A glycine in a short loop, flanked by leucines on one side and a methionine on the other, is the landmark of this site on an anti-sigma factor antagonist from the PVC group of bacteria.

Target sequence: MAEAVLTTQIENRDGVQVIHVSGPLDSMTHDRFKDLLDPLVNQSKMRIVLNCENLTYVNSKGLALLGRYQRISLQNLSFMGIAALNKRITKTIELLGMSKLVKLYPSVADAMQAATEQ

Starting minibinder, 65 residues: NSKENFSPENIRESARILIEAYFPKLPTEEEIEEFAKVKLKKYGYSKKTRKEIKKAMKKLRREAQ

Predicted starting complex, target first:
Amino acid sequence: MAEAVLTTQIENRDGVQVIHVSGPLDSMTHDRFKDLLDPLVNQSKMRIVLNCENLTYVNSKGLALLGRYQRISLQNLSFMGIAALNKRITKTIELLGMSKLVKLYPSVADAMQAATEQ
Amino acid sequence: NSKENFSPENIRESARILIEAYFPKLPTEEEIEEFAKVKLKKYGYSKKTRKEIKKAMKKLRREAQ
């Protein structure tokens, strides 16, 4: 009954593309997530907030994709913030020494504030 | 000074993630050297960790050739 798929919902909130991500980011869902994010991240001067409060799992390939999007966003004079990761995923990022490579925010509100201050 | 965050498995996985995140194509050894000297230091990695990540990145590069 329960479906272990990645779902996304996008809304524009005050000029920021807020992307609500639910489910796992793994080998089965990677391409769908990439297909959604590539066209947004490849634009210049974008403001993107990933709401990850319902993101349940991220494998290493998913972490690399997030890191790449953070780099591309900087190159394109864009903002990308990753908000509300659960403690397990946050700990994995810390253990891999990746916490300074991505812009992490404890809440969507914090990420929205940072996005609008750019 | 804890080593839990920098186990050999974690170092190799970090190196793989960094290569995929920062290089659109397989980096040269020179690009890896500069990345470790500049970017990893800027991000606050310790000297020991930077050396280990650099070595892992070079190994992954050799394995991909």
């Amino acid at each position: 009954m329960a479906e272990a798929v990645l779902t996304t919902q996008i809304e524009n909130r005050d000029g920021v593309q807020v992307i609500h991500v639910s489910g796992p980011l793994d080998s089965m869902t990677h391409d769908r997530f990439k297909d959604l994010l590539d066209p947004l991240v490849n634009q210049s001067k974008m403001r993107i907030v990933l709401n990850c409060e319902n993101l349940t799992y991220v494998n290493s390939k998913g972490l690399a994709l997030l890191g790449r999007y953070q780099r591309i966003s900087l190159q394109n004079l864009s903002f990308m913030g990753i908000a509300a990761l659960n403690k397990r995923i946050t700990k994995t990022i810390e253990l891999l020494g990746m916490s300074k490579l991505v812009k992490l925010y404890p809440s969507v509100a914090d990420a929205m504030q940072a996005a609008t201050e750019q | 000074n804890s080593k839990e965050n920098f186990s050999p498995e974690n170092i190799r996985e970090s190196a793989r993630i960094l290569i995929e995140a920062y290089f659109p194509k397989l980096p040269t050894e020179e690009e890896i050297e500069e990345f470790a000297k500049v970017k990893l230091k800027k991000y606050g990695y310790s000297k020991k960790t930077r050396k280990e990540i650099k070595k892992a990145m070079k190994k992954l590069r050799r394995e991909a050739q």

That glycine is the target's Gly97. Around it lie Leu95, Leu96, Met98, Lys100 and Leu101, beside a helical stretch running from Ser60 to Arg71. The binder lays helix 1 across this surface, while the end of helix 2 and the following loop sit near the glycine. Below, residues numbered 45 or lower are the binder's, and those from 60 up are the target's. All structures and outcomes are computed rather than measured, so they may be mistaken.

## Trial 1: position 43

The mutation p.Tyr43Leu scores above the starting sequence and becomes the working design. Tyr43, in helix 2, rests against the target's Lys100 and Leu101, whereas leucine only grazes them. The binder's Tyr45 now reaches Lys100, so the smaller side chain may help by letting the neighboring loop settle.

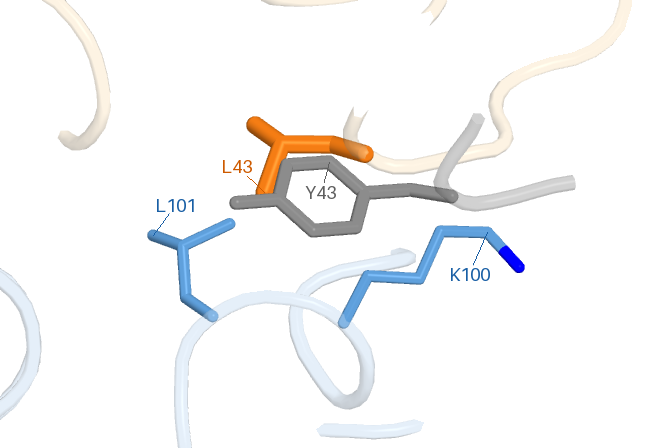
Here p.Tyr43Leu is shown with the old side chain in gray, the new one in orange and the target's Lys100 and Leu101 in blue. The close-ups each come from a single predicted structure, whose polar contacts are dashed; the discussion ignores those that don't recur across predictions.

## Trial 2: position 45

With p.Tyr45Glu, predicted binding is reduced, and the mutation is dropped. This loop tyrosine hydrogen bonds to the backbone of the target's Gly97 and leans on Lys100. Glutamate could in principle pair with that lysine, but it cannot be placed reliably. Losing the ring's broad surface is a plausible cost.

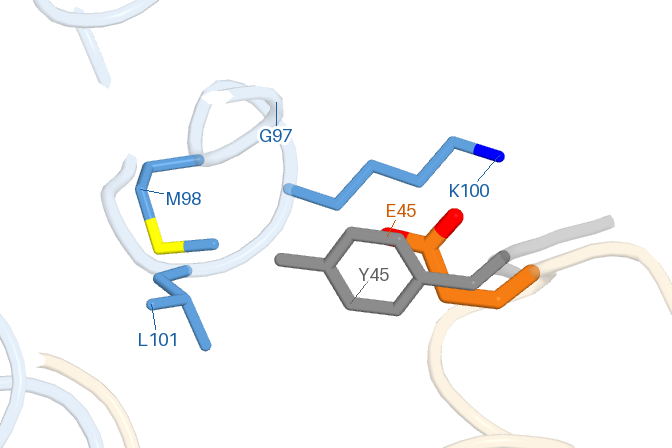
The site of p.Tyr45Glu, with the target's Gly97, Met98, Lys100 and Leu101.

## Trial 3: position 45

The calculation favors p.Tyr45Phe, which joins Leu43 in the working design. Removing the hydroxyl gives up the hydrogen bond to Gly97, but the ring now lies against that glycine as well as Lys100. Having no side chain, glycine leaves its backbone open to a flat ring, and this packing seems to be worth more than the bond.

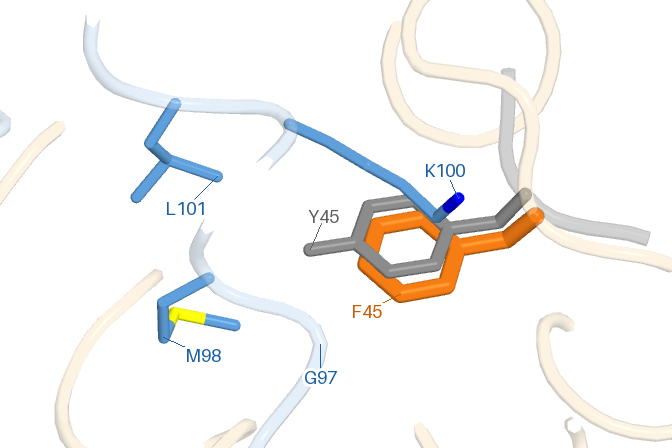
The target's Gly97, Met98, Lys100 and Leu101 around p.Tyr45Phe.

## Trial 4: positions 13 and 21

The pair p.Glu13Asp/p.Ala21Met scores far below the working design and is discarded. Both lie in helix 1. The shorter Asp13 loses glutamate's hydrogen bond to the target's Ser60 and hardly reaches Leu96. Met21 keeps alanine's contacts and adds Leu101, but the binder's Leu18 and Tyr22 lose that residue, and Leu18 also leaves Met98. Methionine may be crowding its neighbors, although the two mutations cannot be judged separately.

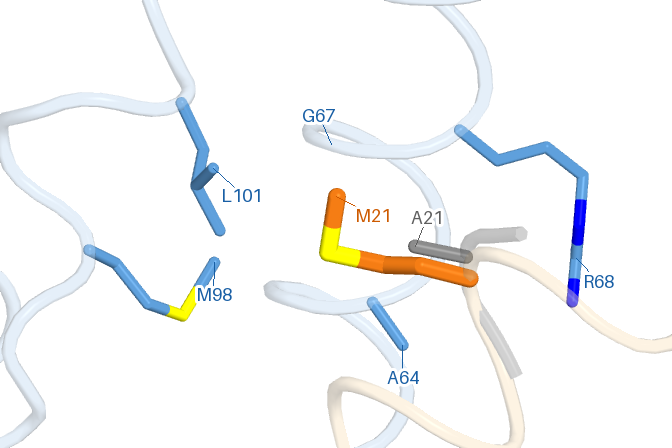
A view of p.Ala21Met with the target's Ala64, Gly67, Arg68, Met98 and Leu101.

## Trial 5: positions 18 and 20

Under p.Leu18Ala/p.Glu20Leu, the modelled interaction gets much weaker, so neither is kept. In the working design's helix 1, Leu18 covers the target's Met98 and Leu101, and Glu20 touches Ala64. Neither replacement has a dependable placement. Trimming leucine probably uncovers a hydrophobic patch, but the change at 20 could contribute too.

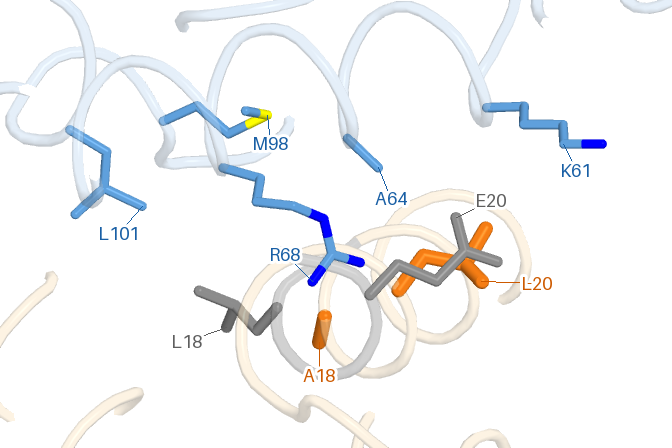
Both mutations of p.Leu18Ala/p.Glu20Leu, with the target's Lys61, Ala64, Arg68, Met98 and Leu101.

## Trial 6: position 10

The mutation p.Asn10Asp is predicted to be very harmful, and asparagine stays. Asn10, early in helix 1, sits against the target's Leu96, while the position of aspartate is uncertain. The two are almost the same shape, which suggests that a charge beside this leucine, or the loss of the amide's hydrogen bond donor, is poorly tolerated.

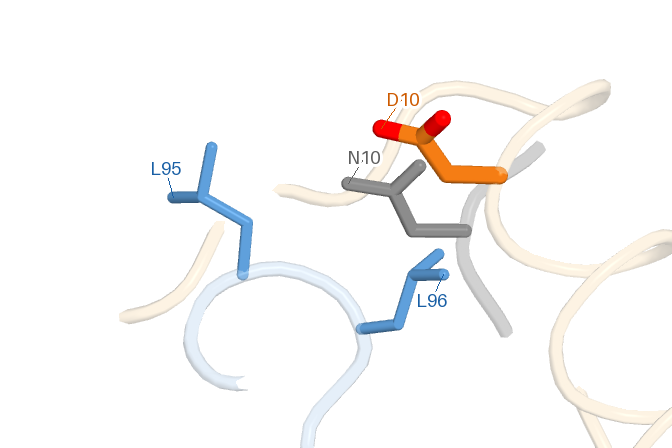
The target's Leu95 and Leu96 next to p.Asn10Asp.

## Trial 7: position 21

The calculation strongly disfavors p.Ala21Tyr, leaving the working design as it is. Ala21 fits against the target's Ala64 and Gly67, with its backbone hydrogen bonded to Arg71. Tyrosine keeps these and adds packing with Arg68, Arg71 and Leu101, plus a backbone bond to Arg68. However, the binder's Leu18 loses Leu101 and Tyr22 loses Arg71. As with methionine, a large residue here seems to gain contacts at its neighbors' expense.

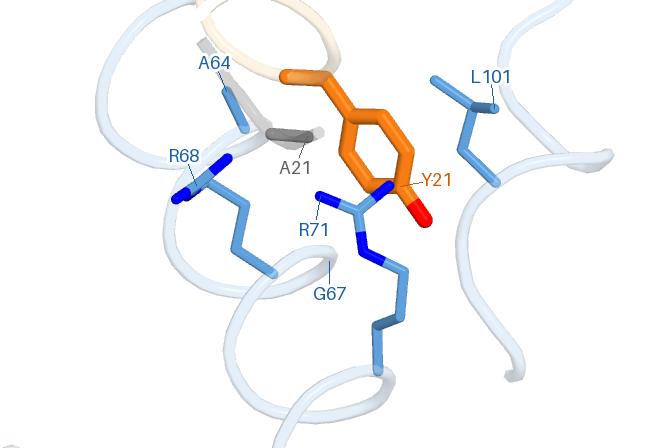
A close-up of p.Ala21Tyr among the target's Ala64, Gly67, Arg68, Arg71 and Leu101.

## Trial 8: positions 22 and 23

With p.Tyr22Arg/p.Phe23Gln, predicted binding falls sharply, and the pair is set aside. Tyr22 of helix 1 lies against the target's Arg71 and Leu101, whereas Phe23, in the next loop, has no consistent target contact. Neither new residue is placed with confidence. Arginine might be repelled by Arg71, and losing Phe23 might disturb the binder's own fold, but neither effect is isolated.

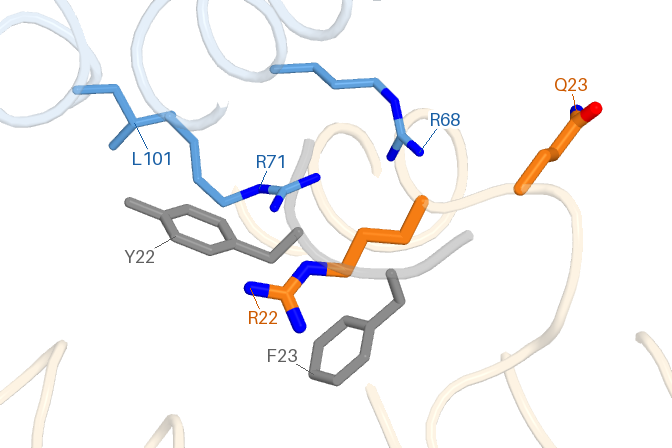
The p.Tyr22Arg/p.Phe23Gln variant laid onto the earlier design's pose, with the target's Arg68, Arg71 and Leu101.

## Trial 9: position 10

The variant p.Asn10Val scores far below the working design and is not retained. Valine still touches the target's Leu96, and the backbone of Leu43 gains a hydrogen bond to Lys100, but Leu18 loses Leu101 and Phe45 loses Lys100. The local contact does not explain so large a drop. Valine branches close to the backbone and suits helices rather poorly, so it may shift helix 1.

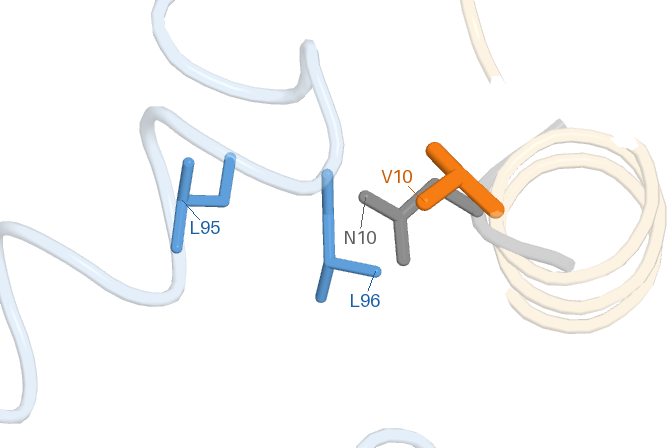
The site of p.Asn10Val, with the target's Leu95 and Leu96.

## Trial 10: position 18

With p.Leu18Lys, the modelled interaction gets weaker, and leucine remains. Lysine keeps contact with the target's Leu101 and hydrogen bonds to the Gly97 backbone, while the binder's Ile17 picks up Leu96. The contact with Met98 disappears, however, and the new polar bond apparently does not repay that lost hydrophobic packing.

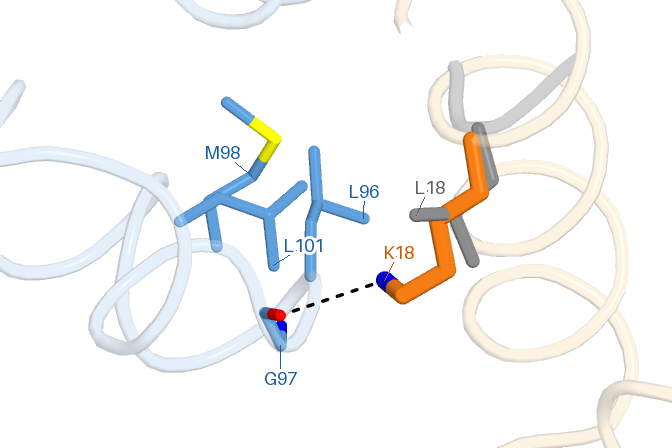
A view of p.Leu18Lys beside the target's Leu96, Gly97, Met98 and Leu101.

## Trial 11: position 17

The mutation p.Ile17Tyr is heavily disfavored by the calculation and is dropped. From the middle of helix 1, Ile17 nestles among the target's Ser60, Leu63, Ala64 and Met98, bridging both sides of the site. Tyrosine finds no well-defined position, probably because its long, rigid side chain is too big for this hollow.

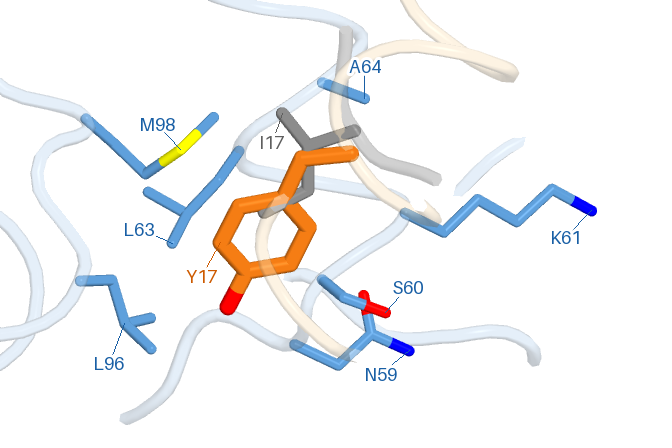
The surroundings of p.Ile17Tyr, including the target's Ser60, Leu63, Ala64, Leu96 and Met98.

## Trial 12: position 13

The mutation p.Glu13Ile is predicted to be helpful and enters the working design. Glu13 touches the target's Ser60 and Leu96 and hydrogen bonds to the serine; isoleucine keeps only Leu96. Elsewhere, the binder's Ala21 gains Arg68, and the Gly44 backbone bonds to Lys100. A nonpolar neighbor probably suits Leu96 better than a carboxylate, which is costly to pull away from water.

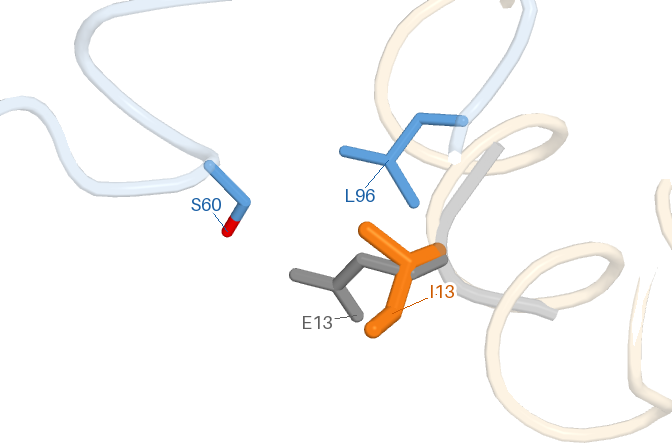
The target's Ser60 and Leu96 alongside p.Glu13Ile.

## Trial 13: position 17

With p.Ile17Phe, predicted binding is greatly reduced, so isoleucine is kept. Its contacts with the target's Ser60, Leu63, Ala64 and Met98 give way to an uncertain placement, as happens with tyrosine. Since phenylalanine has no hydroxyl, the ring's size and shape are the likelier problem in both cases.

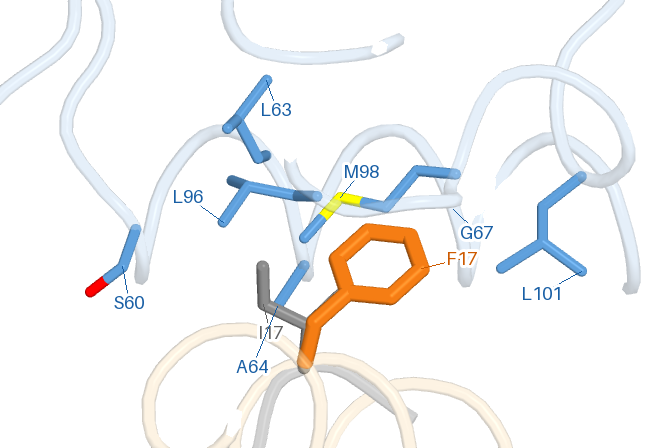
A close-up of p.Ile17Phe with target residues including Ser60, Leu63, Ala64 and Met98.

## Trial 14: positions 18 and 43

The combination p.Leu18Tyr/p.Leu43Phe scores far below the working design and is discarded. Tyr18 trades leucine's packing against the target's Met98 and Leu101 for a hydrogen bond to the Gly97 backbone. Phe43 keeps Lys100 but loses Leu101. Lys100 also loses its salt bridge with the binder's Glu4 and its bond to Gly44, and Ala21 leaves Arg68. The trade at 18 resembles that made by lysine, though either mutation could drive the drop.

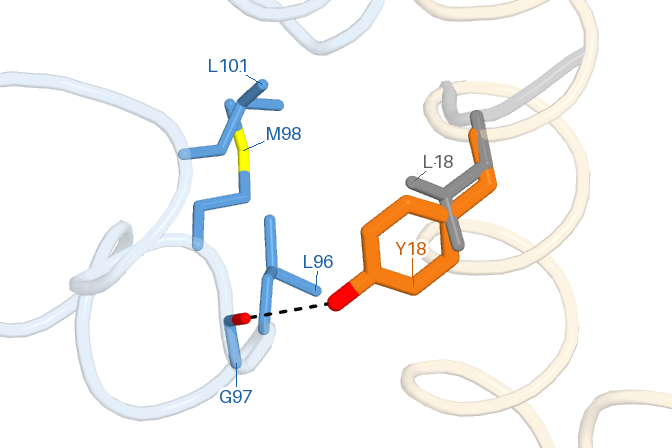
The site of p.Leu18Tyr, with the target's Leu96, Gly97, Met98 and Leu101.

## Trial 15: positions 6 and 22

With p.Phe6Tyr/p.Tyr22Phe, the modelled interaction gets stronger, and both are carried forward. In the loop before helix 1, Tyr6 covers the target's Leu95, Leu96 and Gly97 just as phenylalanine does. Tyr22 by now touches only Arg71, whereas Phe22 also reaches Leu101. The Glu20 backbone gains a hydrogen bond to Arg68, while Leu18 loses Leu101 and Ala21 loses Arg68. A less polar ring may suit Leu101, but the gain cannot be assigned to either mutation alone.

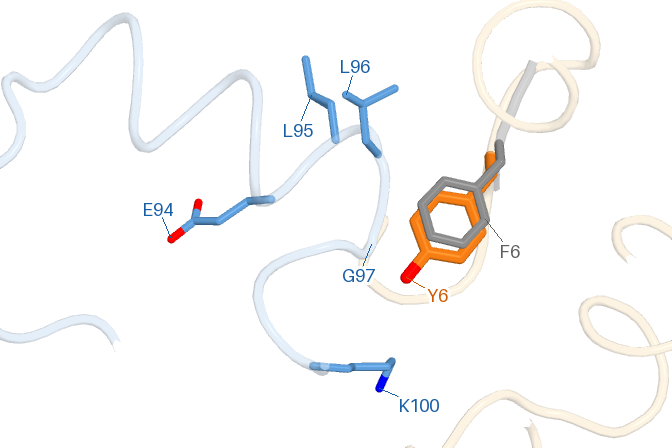
A view of p.Phe6Tyr with the target's Glu94, Leu95, Leu96, Gly97 and Lys100.

## Trial 16: position 18

The calculation strongly disfavors p.Leu18Gly, and it is not adopted. Leu18 rests on the target's Met98 in the working design, and no trustworthy arrangement emerges for glycine. Removing the side chain likely costs that hydrophobic contact and may also loosen helix 1.

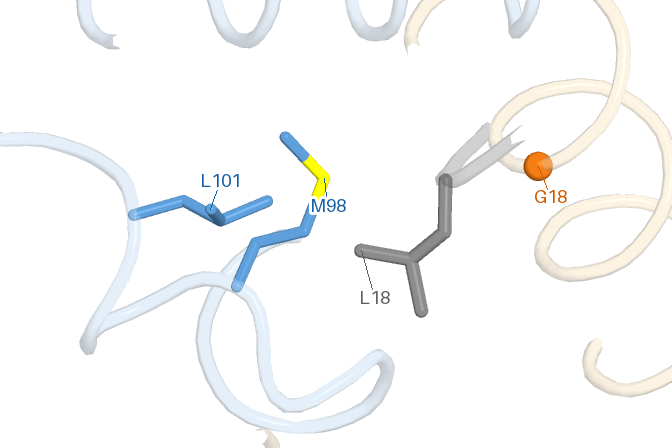
The target's Met98 and Leu101 beside p.Leu18Gly.

## What the predictions favor

The best design overall comes from trial 15. It carries p.Phe6Tyr/p.Glu13Ile/p.Tyr22Phe/p.Tyr43Leu/p.Tyr45Phe, scores far above the start and has a confidently predicted interface.

Final sequence: NSKENYSPENIRISARILIEAFFPKLPTEEEIEEFAKVKLKKLGFSKKTRKEIKKAMKKLRREAQ

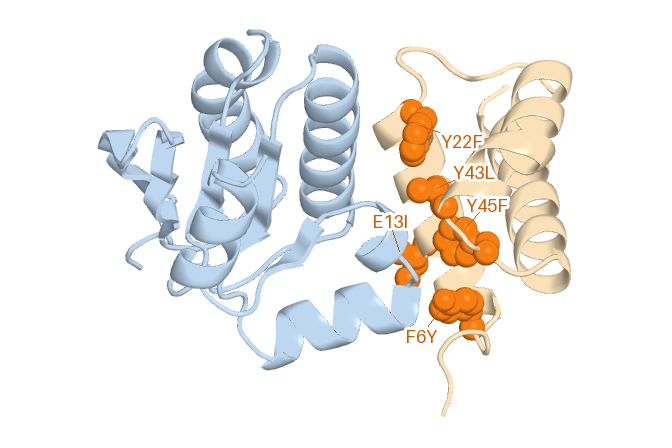
The whole final complex, with the target in pale blue, the binder in pale orange and side chains that differ from the start as orange spheres.

The predictions favor a largely nonpolar face on helix 1, with side chains closely matched in size to the target. At its center are isoleucine at 17, between the target's Leu63, Ala64 and Met98, leucine at 18 on Met98, and a small alanine at 21 opposite Gly67. Beside the target's Leu96, isoleucine is preferred to glutamate at 13, yet asparagine at 10 does much better than aspartate or valine, so hydrophobicity alone is no guide.

Around this core, aromatic rings at 6 and 45 cover the target's Gly97, and another at 22 meets Arg71 and Leu101. Phenylalanine is favored at 45 and leucine at 43, while Tyr6 and Phe22 are supported only as a pair. The model also has a salt bridge from the binder's Glu4 to Lys100 and a hydrogen bond from Ser14 to the Leu96 backbone, though neither position is varied.

The calculations argue against aromatic rings at 17, bulk at 21, negative charge at 10 or 45, and stripping away Leu18 or exchanging its packing for a hydrogen bond.